Recognition of a TetR/AcrR family regulator by a nanobody

The target was a TetR/AcrR family transcriptional regulator from Enterobacterales, with the sequence: MEVNLVRKTKEEASITKERIIKAAEECFCEHGVYLSSFDMVAKKAKCTRGAIYWHFRDKNELLYHVTQSFRWPLMAELKGLSSGDEHIFNALVSMFRRCINDLSTESQVQHYLKLMIYRCDEAETYKPLQLSLSKFMCDFEKLVKDAMCLSISKGEIDGEDKSVIITNILLYSFYGAVRKFFITGKSQKPLTEFIEILDHILGEFVINNKNYVLDESSD

The starting binder was a nanobody of 121 residues: QVQLVESGGRLVQTGGSLRLSCAASGDTFNIDNMGWFRQAPGKEREFVAAIRLREGTTYYADSVAGRFTISRDNAKNTVALQMNSLKPEDTAIYYCAALKRIGPFGPEDYWGQGTQVTVSS

A model of the two together, with the target as the first chain:
Amino acid sequence: MEVNLVRKTKEEASITKERIIKAAEECFCEHGVYLSSFDMVAKKAKCTRGAIYWHFRDKNELLYHVTQSFRWPLMAELKGLSSGDEHIFNALVSMFRRCINDLSTESQVQHYLKLMIYRCDEAETYKPLQLSLSKFMCDFEKLVKDAMCLSISKGEIDGEDKSVIITNILLYSFYGAVRKFFITGKSQKPLTEFIEILDHILGEFVINNKNYVLDESSD
Amino acid sequence: QVQLVESGGRLVQTGGSLRLSCAASGDTFNIDNMGWFRQAPGKEREFVAAIRLREGTTYYADSVAGRFTISRDNAKNTVALQMNSLKPEDTAIYYCAALKRIGPFGPEDYWGQGTQVTVSS
Repeated sequence: MEVNLVRKTKEEASITKERIIKAAEECFCEHGVYLSSFDMVAKKAKCTRGAIYWHFRDKNELLYHVTQSFRWPLMAELKGLSSGDEHIFNALVSMFRRCINDLSTESQVQHYLKLMIYRCDEAETYKPLQLSLSKFMCDFEKLVKDAMCLSISKGEIDGEDKSVIITNILLYSFYGAVRKFFITGKSQKPLTEFIEILDHILGEFVINNKNYVLDESSD
Repeated sequence: QVQLVESGGRLVQTGGSLRLSCAASGDTFNIDNMGWFRQAPGKEREFVAAIRLREGTTYYADSVAGRFTISRDNAKNTVALQMNSLKPEDTAIYYCAALKRIGPFGPEDYWGQGTQVTVSS
């Protein structure tokens, strides 16, 4: 009896915490972190404000836990790349196209990228959140760079010394497009422009790399 | 490894007062919050009151604000809930709880066995 009661009590507390995190995600995405209050989160989670303060010291700690639930498909696809794939550069372009397509419609990806890239105020960031976001960004950028290096090693791109430049063109244009998409009230034009950068600008490096690989005549 | 023992629950008349007490023992280092939750028959468990042990900051559910007061004695690792102006809707099993933070990823909740408070009309 007492053991079952204690077990039920822990389960109920865990469910309430998860409800609060989900409600907070919705509030932060809809209203932004600054304008979201624990009262608003409590109403959406159907709990009291005091229950939120039981689990989280402040809004930054709550935001941290919201970001920890994010599972980004692009990260998973990047981790799945290997030397056995037929064309790494084409796979990269396809992955980013799929990410842009997911972002262009209301989706979980759109919500979390808004929180992770666009709305987070790093100047007032709770230390664990700051470290987590920094690690998230570093991991993502390393995966892209590793894929670019693999592409170069397979002869797809002319650029042993250009991997950092090409990677930065891809990443910074992606970040810029995502940020502009949200600032303009989800205008589709920044996303279309990023696709054009993928196709036209990054294709120039493939053309140069292709000439390097295909032009064995320099013998 | 934290044990919580509640005491003080009993039958009281509407408008009466009651004081609940909770003692924490075991590995009490780094307990961040202690507080009270309650559960009436057929209802979800609800937050009542909490106190942050380091800062002394208190929080109350709206339904008990102004009537209930949570306090602590850090030397004895105890918290108390003074309940005044009791109403029949305050009838519930009252659970003491403690939250122990073990870094940013793993807070642990500890619960007592509960003490019955019954407010008769």

All structures and binding outcomes described here were computed, and none was tested by experiment. Residues are numbered sequentially along each chain, without an antibody numbering scheme.

The site was largely helical. Target W54 lay among binder N33 of CDR1, F37 of the framework, A50 of CDR2, and A97 and L99 of CDR3. Nearby, target R57 formed salt bridges with binder D32 and E55, while binder R52 and R101 hydrogen-bonded to the target backbone. CDR3 also reached target Y64 and P128, and the framework met target T9, E12 and R19. Each step mutated the incumbent, the best design so far, and was judged against it.

The first step changed A to G at position 98, R to N at 101, F to G at 105 and P to L at 107. Introduced together, these CDR3 mutations severely compromised the predicted affinity and were discarded. Binder R101 had formed a salt bridge with target E61, and binder F105 had rested on target Y64. The variant could not be placed reliably, so the loss of that charge and ring was only a plausible cause.

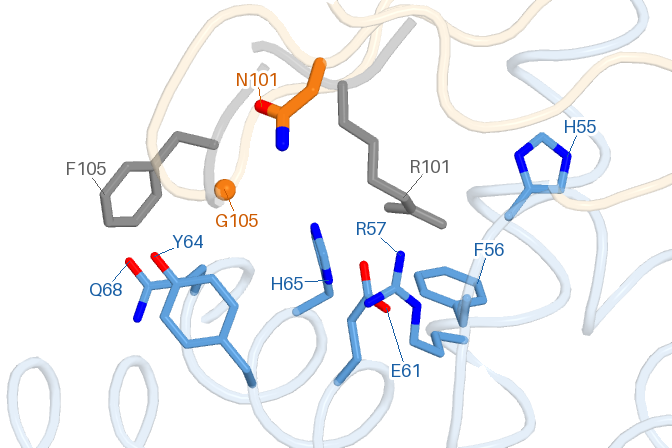
R to N at position 101 and F to G at 105 near target H55, R57, E61 and Y64, with old side chains gray, new ones orange and target residues blue. These views use one predicted model apiece and draw its polar contacts as dashes; a bond that most other predictions lack is treated as absent in the text.

The next step changed R to E at position 101 and D to E at 109. Predicted engagement of the target was reduced, and the incumbent stayed. Binder D109 had only grazed the target, whereas reversing the charge at 101 would have set an acid against target E61. Repulsion was a reasonable inference, although no dependable pose emerged to show it.

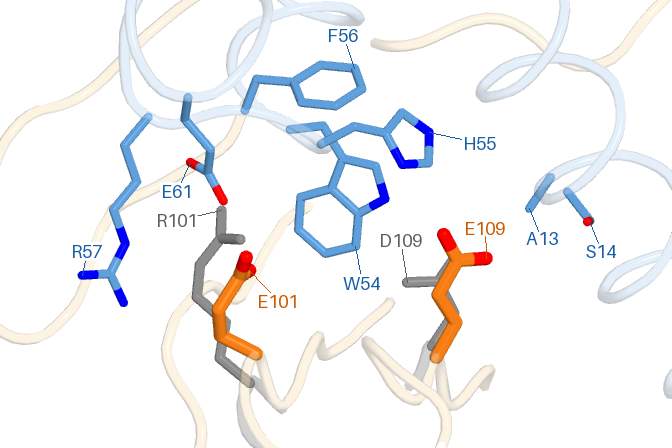
R to E at position 101 and D to E at 109, with target A13, W54, H55, R57 and E61.

A variant with N to K at position 33 and T to I at 57 was predicted to bind less strongly and was set aside. Binder N33 had lain against target W54 and hydrogen-bonded to its backbone, while binder T57 in CDR2 had no stable contact. The long, charged lysine may have fitted poorly, but the new geometry was uncertain.

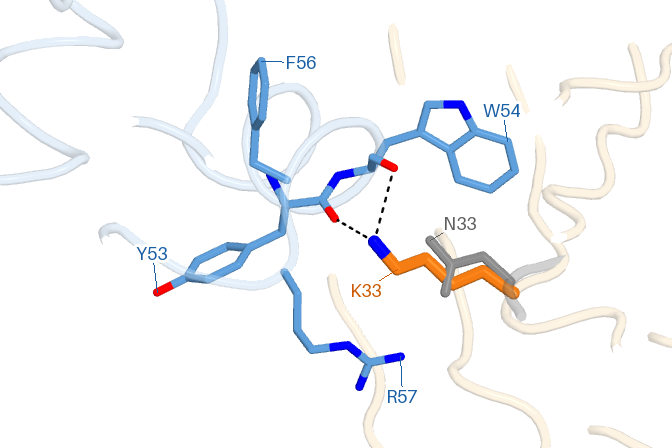
N to K at position 33, beside target Y53, W54, F56 and R57.

With F to Y at position 105 in place, the binder was expected to bind about as well as before, and the incumbent was retained. The phenylalanine had leaned on target Y64, but the tyrosine found no lasting partner. Elsewhere, binder F47 gained contact with target W54, perhaps offsetting the loss.

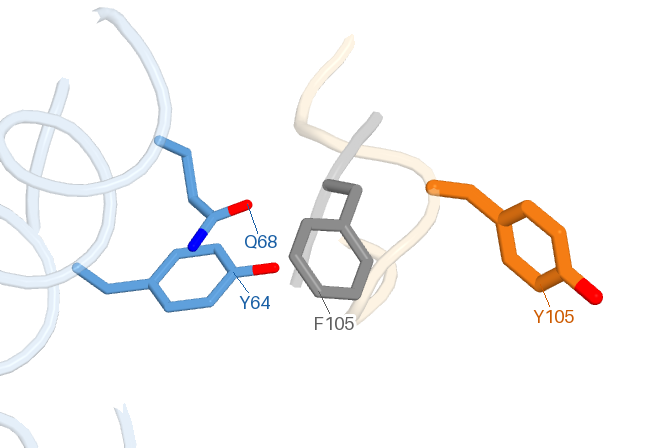
F to Y at position 105, with target Y64 and Q68.

The following step combined N to E at position 33, A to Y at 98, L to I at 99 and F to L at 105. Relative to the incumbent, predicted binding was far worse, and the set was dropped. Binder positions 33, 98 and 99 had all bordered target W54, so added charge, bulk and branching may have spoiled the fit around its indole ring. No trustworthy pose was available to distinguish these effects.

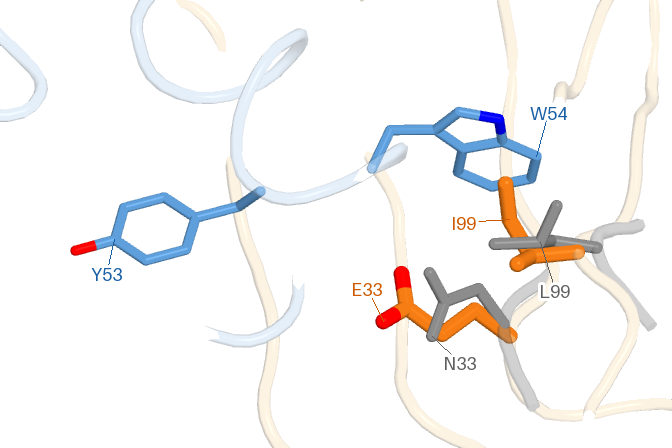
N to E at position 33 and L to I at 99 near target Y53 and W54, with the variant laid onto the earlier design's pose.

Computationally, the binder carrying R to E at position 52, E to D at 55, A to F at 98 and P to L at 104 bound much less favorably, and it was not kept. Binder R52 had donated hydrogen bonds to the backbone of target Y53, F56 and R57, which a glutamate side chain could not do. Shortening binder E55 might also have strained its salt bridge with target R57. Both ideas remained conjecture, since the variant had no well-defined placement.

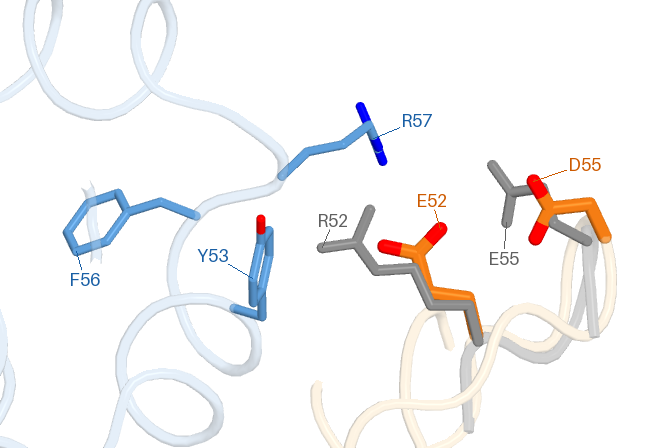
R to E at position 52 and E to D at 55, with target Y53, F56 and R57.

Introduced alone, N to L at position 33 lowered the predicted affinity and was rejected. Leucine was close to asparagine in size but could not reproduce its side-chain hydrogen bond to the backbone of target W54. Although the new pose was unresolved, this suggested that the position benefited from a polar group.

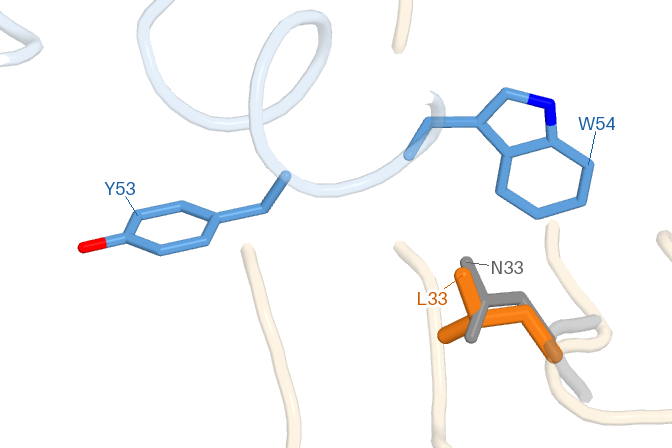
N to L at position 33, beside target Y53 and W54.

The effect of G to A at position 35 was to reduce modelled engagement, so glycine stayed. This CDR1 residue had only brushed target W54, and the variant could not be positioned with confidence. The absence of a side chain may have been what left room for the indole.

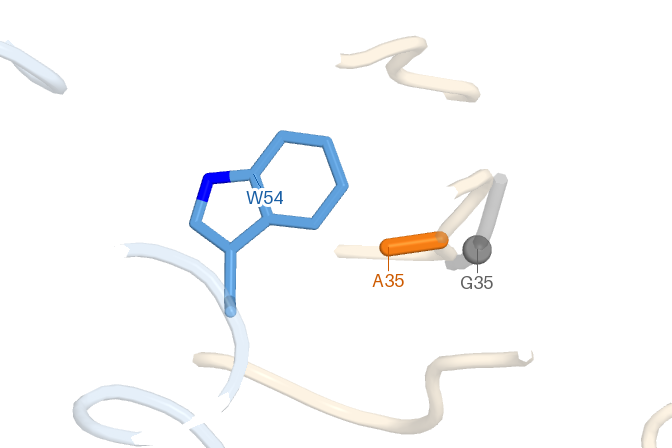
G to A at position 35, beside target W54.

The variant with P to S at position 107 was predicted to bind more strongly and became the incumbent. Either residue made only glancing contact with target K17. Nearby, however, binder F105 gained packing against target E61 and a hydrogen bond from its backbone to target H65. Removing the constraint of the proline ring may have let CDR3 settle against this helix.

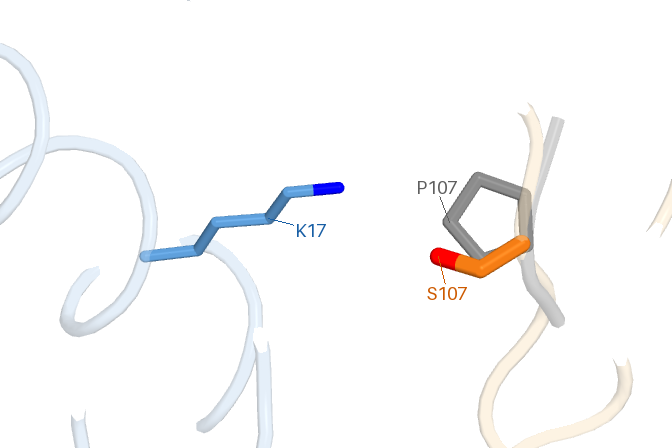
P to S at position 107, near target K17.

With R to W at position 52 and Y to L at 59, both in CDR2, expected binding was about the same, and neither was adopted. Tryptophan gave up the arginine's hydrogen bond to the backbone of target Y53 but lay against target Y53 and R57, and leucine preserved the contact of position 59 with target Y53. Binder R101 ceased to pack against target R57. Relief of the repulsion between binder R52 and target R57 may have balanced the losses.

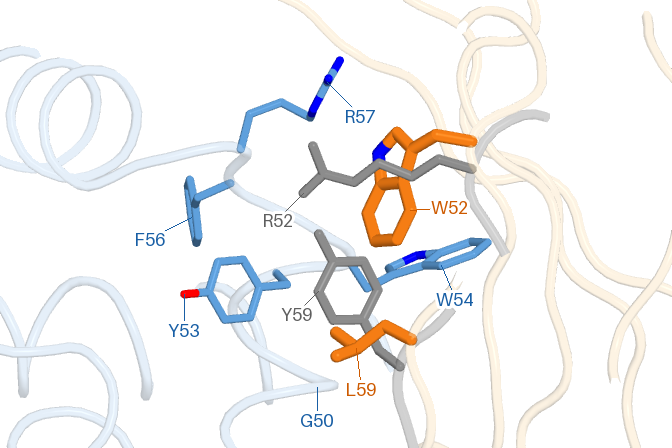
R to W at position 52 and Y to L at 59, with target G50, Y53, W54 and R57.

Relative to the incumbent, P to F at position 104 gave worse predicted binding, and proline remained. Neither residue held a persistent target contact in this background, so the contacts did not explain the result.

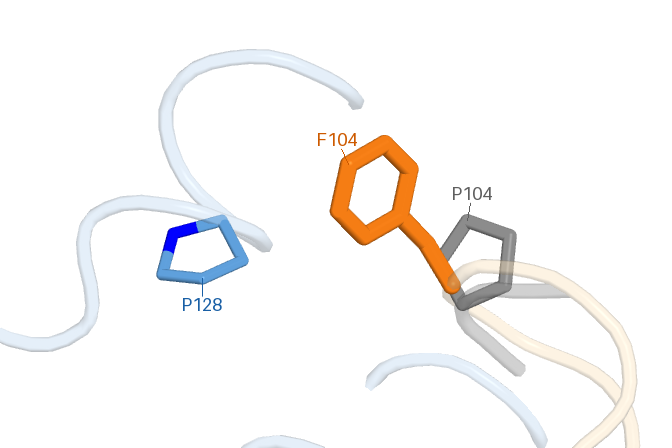
P to F at position 104, near target P128.

In the computed comparison, the binder carrying L to K at position 99 and F to Y at 105 bound more favorably and took over as incumbent. Like leucine, binder K99 lay along target W54, but it also hydrogen-bonded to that residue's backbone and reached target H55. Its hydrocarbon stem and polar tip apparently suited this surface. Binder Y105 kept target Y64 and P128 and added N60, without the earlier contacts to E61 and H65. Other losses included the hydrogen bond from binder N33 to target W54 and the salt bridge from binder R45 to target E12. Tyrosine alone had been neutral earlier, which pointed toward lysine, but the background had since changed.

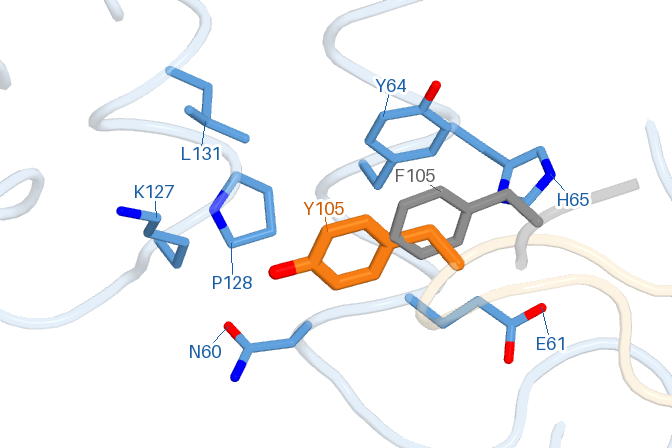
F to Y at position 105, among target N60, E61, Y64, H65 and P128.

The next step changed I to T at position 31, D to E at 32, N to Q at 33 and G to E at 106. Together they improved the predicted affinity, and all were carried forward. Binder Q33 hydrogen-bonded to the backbone of target Y53 and W54, plausibly because its amide reached farther. Binder E106 rested on target Y64, where glycine had merely skimmed target E61. Binder P104 gained a backbone hydrogen bond to target R57, and binder Y105 gained contact with target E61. In contrast, binder position 32 lost its salt bridge to target R57, and position 31 stayed out of contact. No single mutation could be credited.

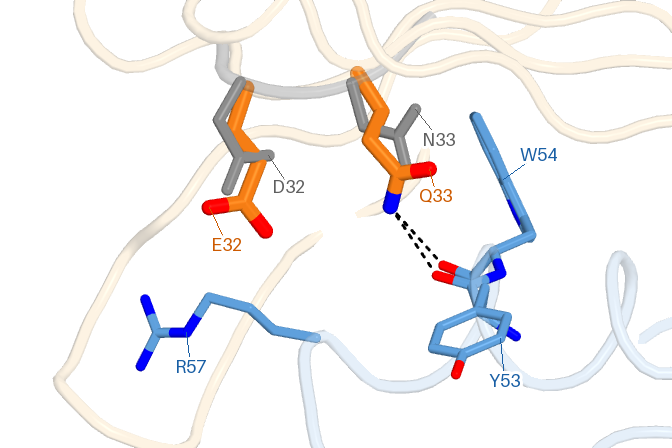
N to Q at position 33 and D to E at 32, with target Y53, W54 and R57.

Changing Q to Y at position 33 reduced predicted engagement, so glutamine was kept. Tyrosine still touched target W54 and bonded to the backbone of target Y53, but the bond to the W54 backbone disappeared. Binder R52 lost its bond to target Y53 and its packing against target R57, and binder K99 lost target H55. The ring probably crowded its neighbors.

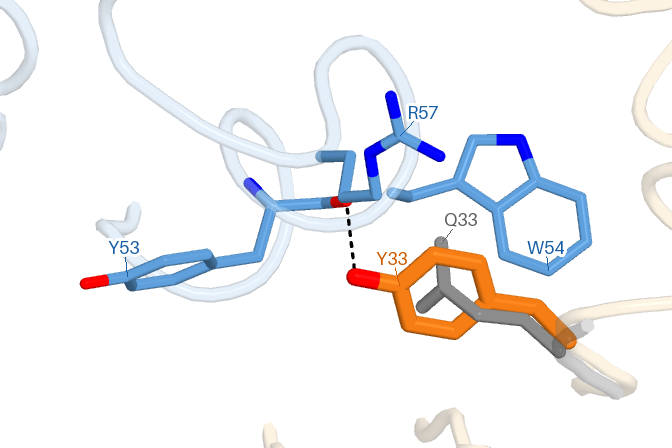
Q to Y at position 33, beside target Y53, W54 and R57.

A variant with A to P at position 50, A to V at 97, A to L at 98 and Y to W at 105 was predicted to bind less strongly and was discarded. Binder positions 50, 97 and 98 met target W54 much as before, and binder W105 extended its contacts to target K127 and L131. Binder Y59 gained target G50, while binder K99 lost target H55. These contacts did not readily explain the decline, although extra bulk around target W54 may have caused strain.

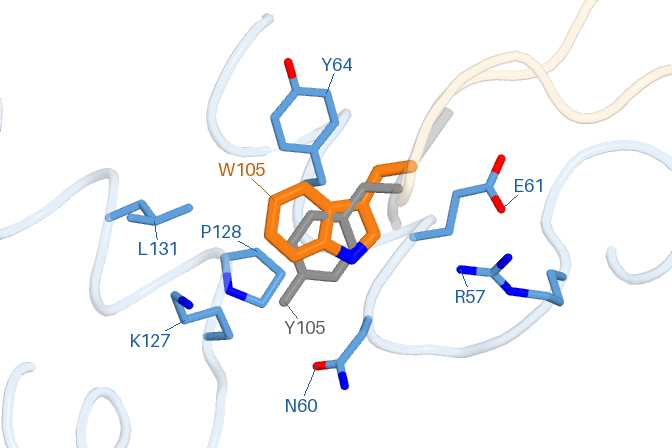
Y to W at position 105, among target N60, E61, Y64, K127, P128 and L131.

With R to G at position 52, Y to F at 59, A to I at 97 and Y to H at 105, the binder was expected to bind far worse, and the incumbent stood. Glycine abandoned the arginine's contacts with target Y53 and R57. The smaller histidine ring stayed on target Y64 but no longer covered target N60, E61 or P128. Binder F59 and I97 kept their partners, while binder Q33 lost its bond to target W54. The large decline probably reflected several of these losses together.

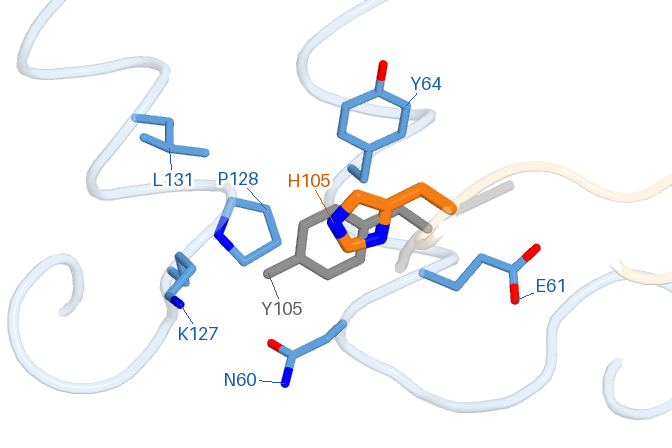
Y to H at position 105, with target N60, E61, Y64 and P128.

Computationally, the binder carrying Y to F at position 105 and E to G at 106 bound less favorably, and these reversions were not kept. Phenylalanine retained target Y64, H65 and P128 but lost N60 and E61, and glycine could not replace the packing of glutamate against target Y64. The hydroxyl and the adjacent side chain seemed useful as a pair on this partly polar surface, though their shares were not separated.

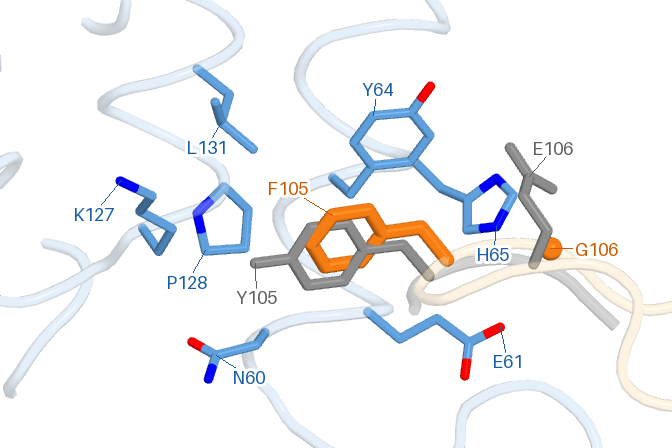
Y to F at position 105 and E to G at 106, with target N60, E61, Y64, H65 and P128.

The best design came from the thirteenth step and was predicted to bind far better than the start, with moderate confidence in its modelled interface. It carried T31, E32, Q33, K99, Y105, E106 and S107: QVQLVESGGRLVQTGGSLRLSCAASGDTFNTEQMGWFRQAPGKEREFVAAIRLREGTTYYADSVAGRFTISRDNAKNTVALQMNSLKPEDTAIYYCAAKKRIGPYESEDYWGQGTQVTVSS

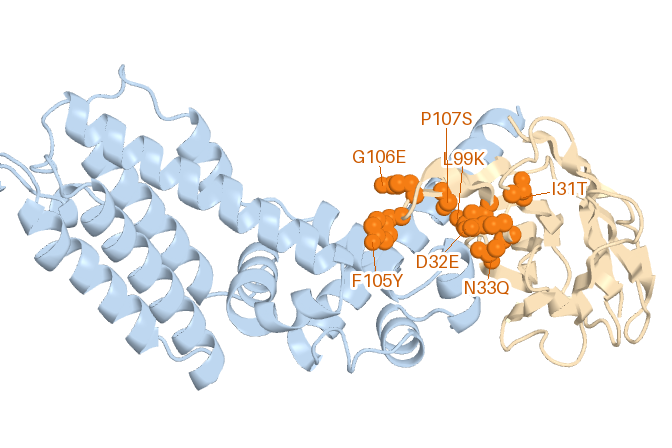
The whole final complex, with the target pale blue, the binder pale orange and the side chains that differ from the start as orange spheres.

The predictions favored a binder that enclosed target W54 and hydrogen-bonded to the backbone around it. Binder F37 and F47 supplied aromatic packing, with small residues retained at 35, 50, 97 and 98. The polar contacts came from a neutral amide at 33, lysine at 99 and arginine at 52, although tryptophan at 52 was tolerated alongside leucine at 59. Along the helix bearing target E61 and Y64, the favored binder had arginine at 101, proline at 104, tyrosine and glutamate at 105 and 106, and serine in place of proline at 107. Single mutations argued against leucine or tyrosine at 33, alanine at 35 and phenylalanine at 104. Combined mutations argued, less directly, against a charge at 33, acids at 52 or 101, smaller side chains at 52 or 105, and extra bulk at the small positions surrounding target W54.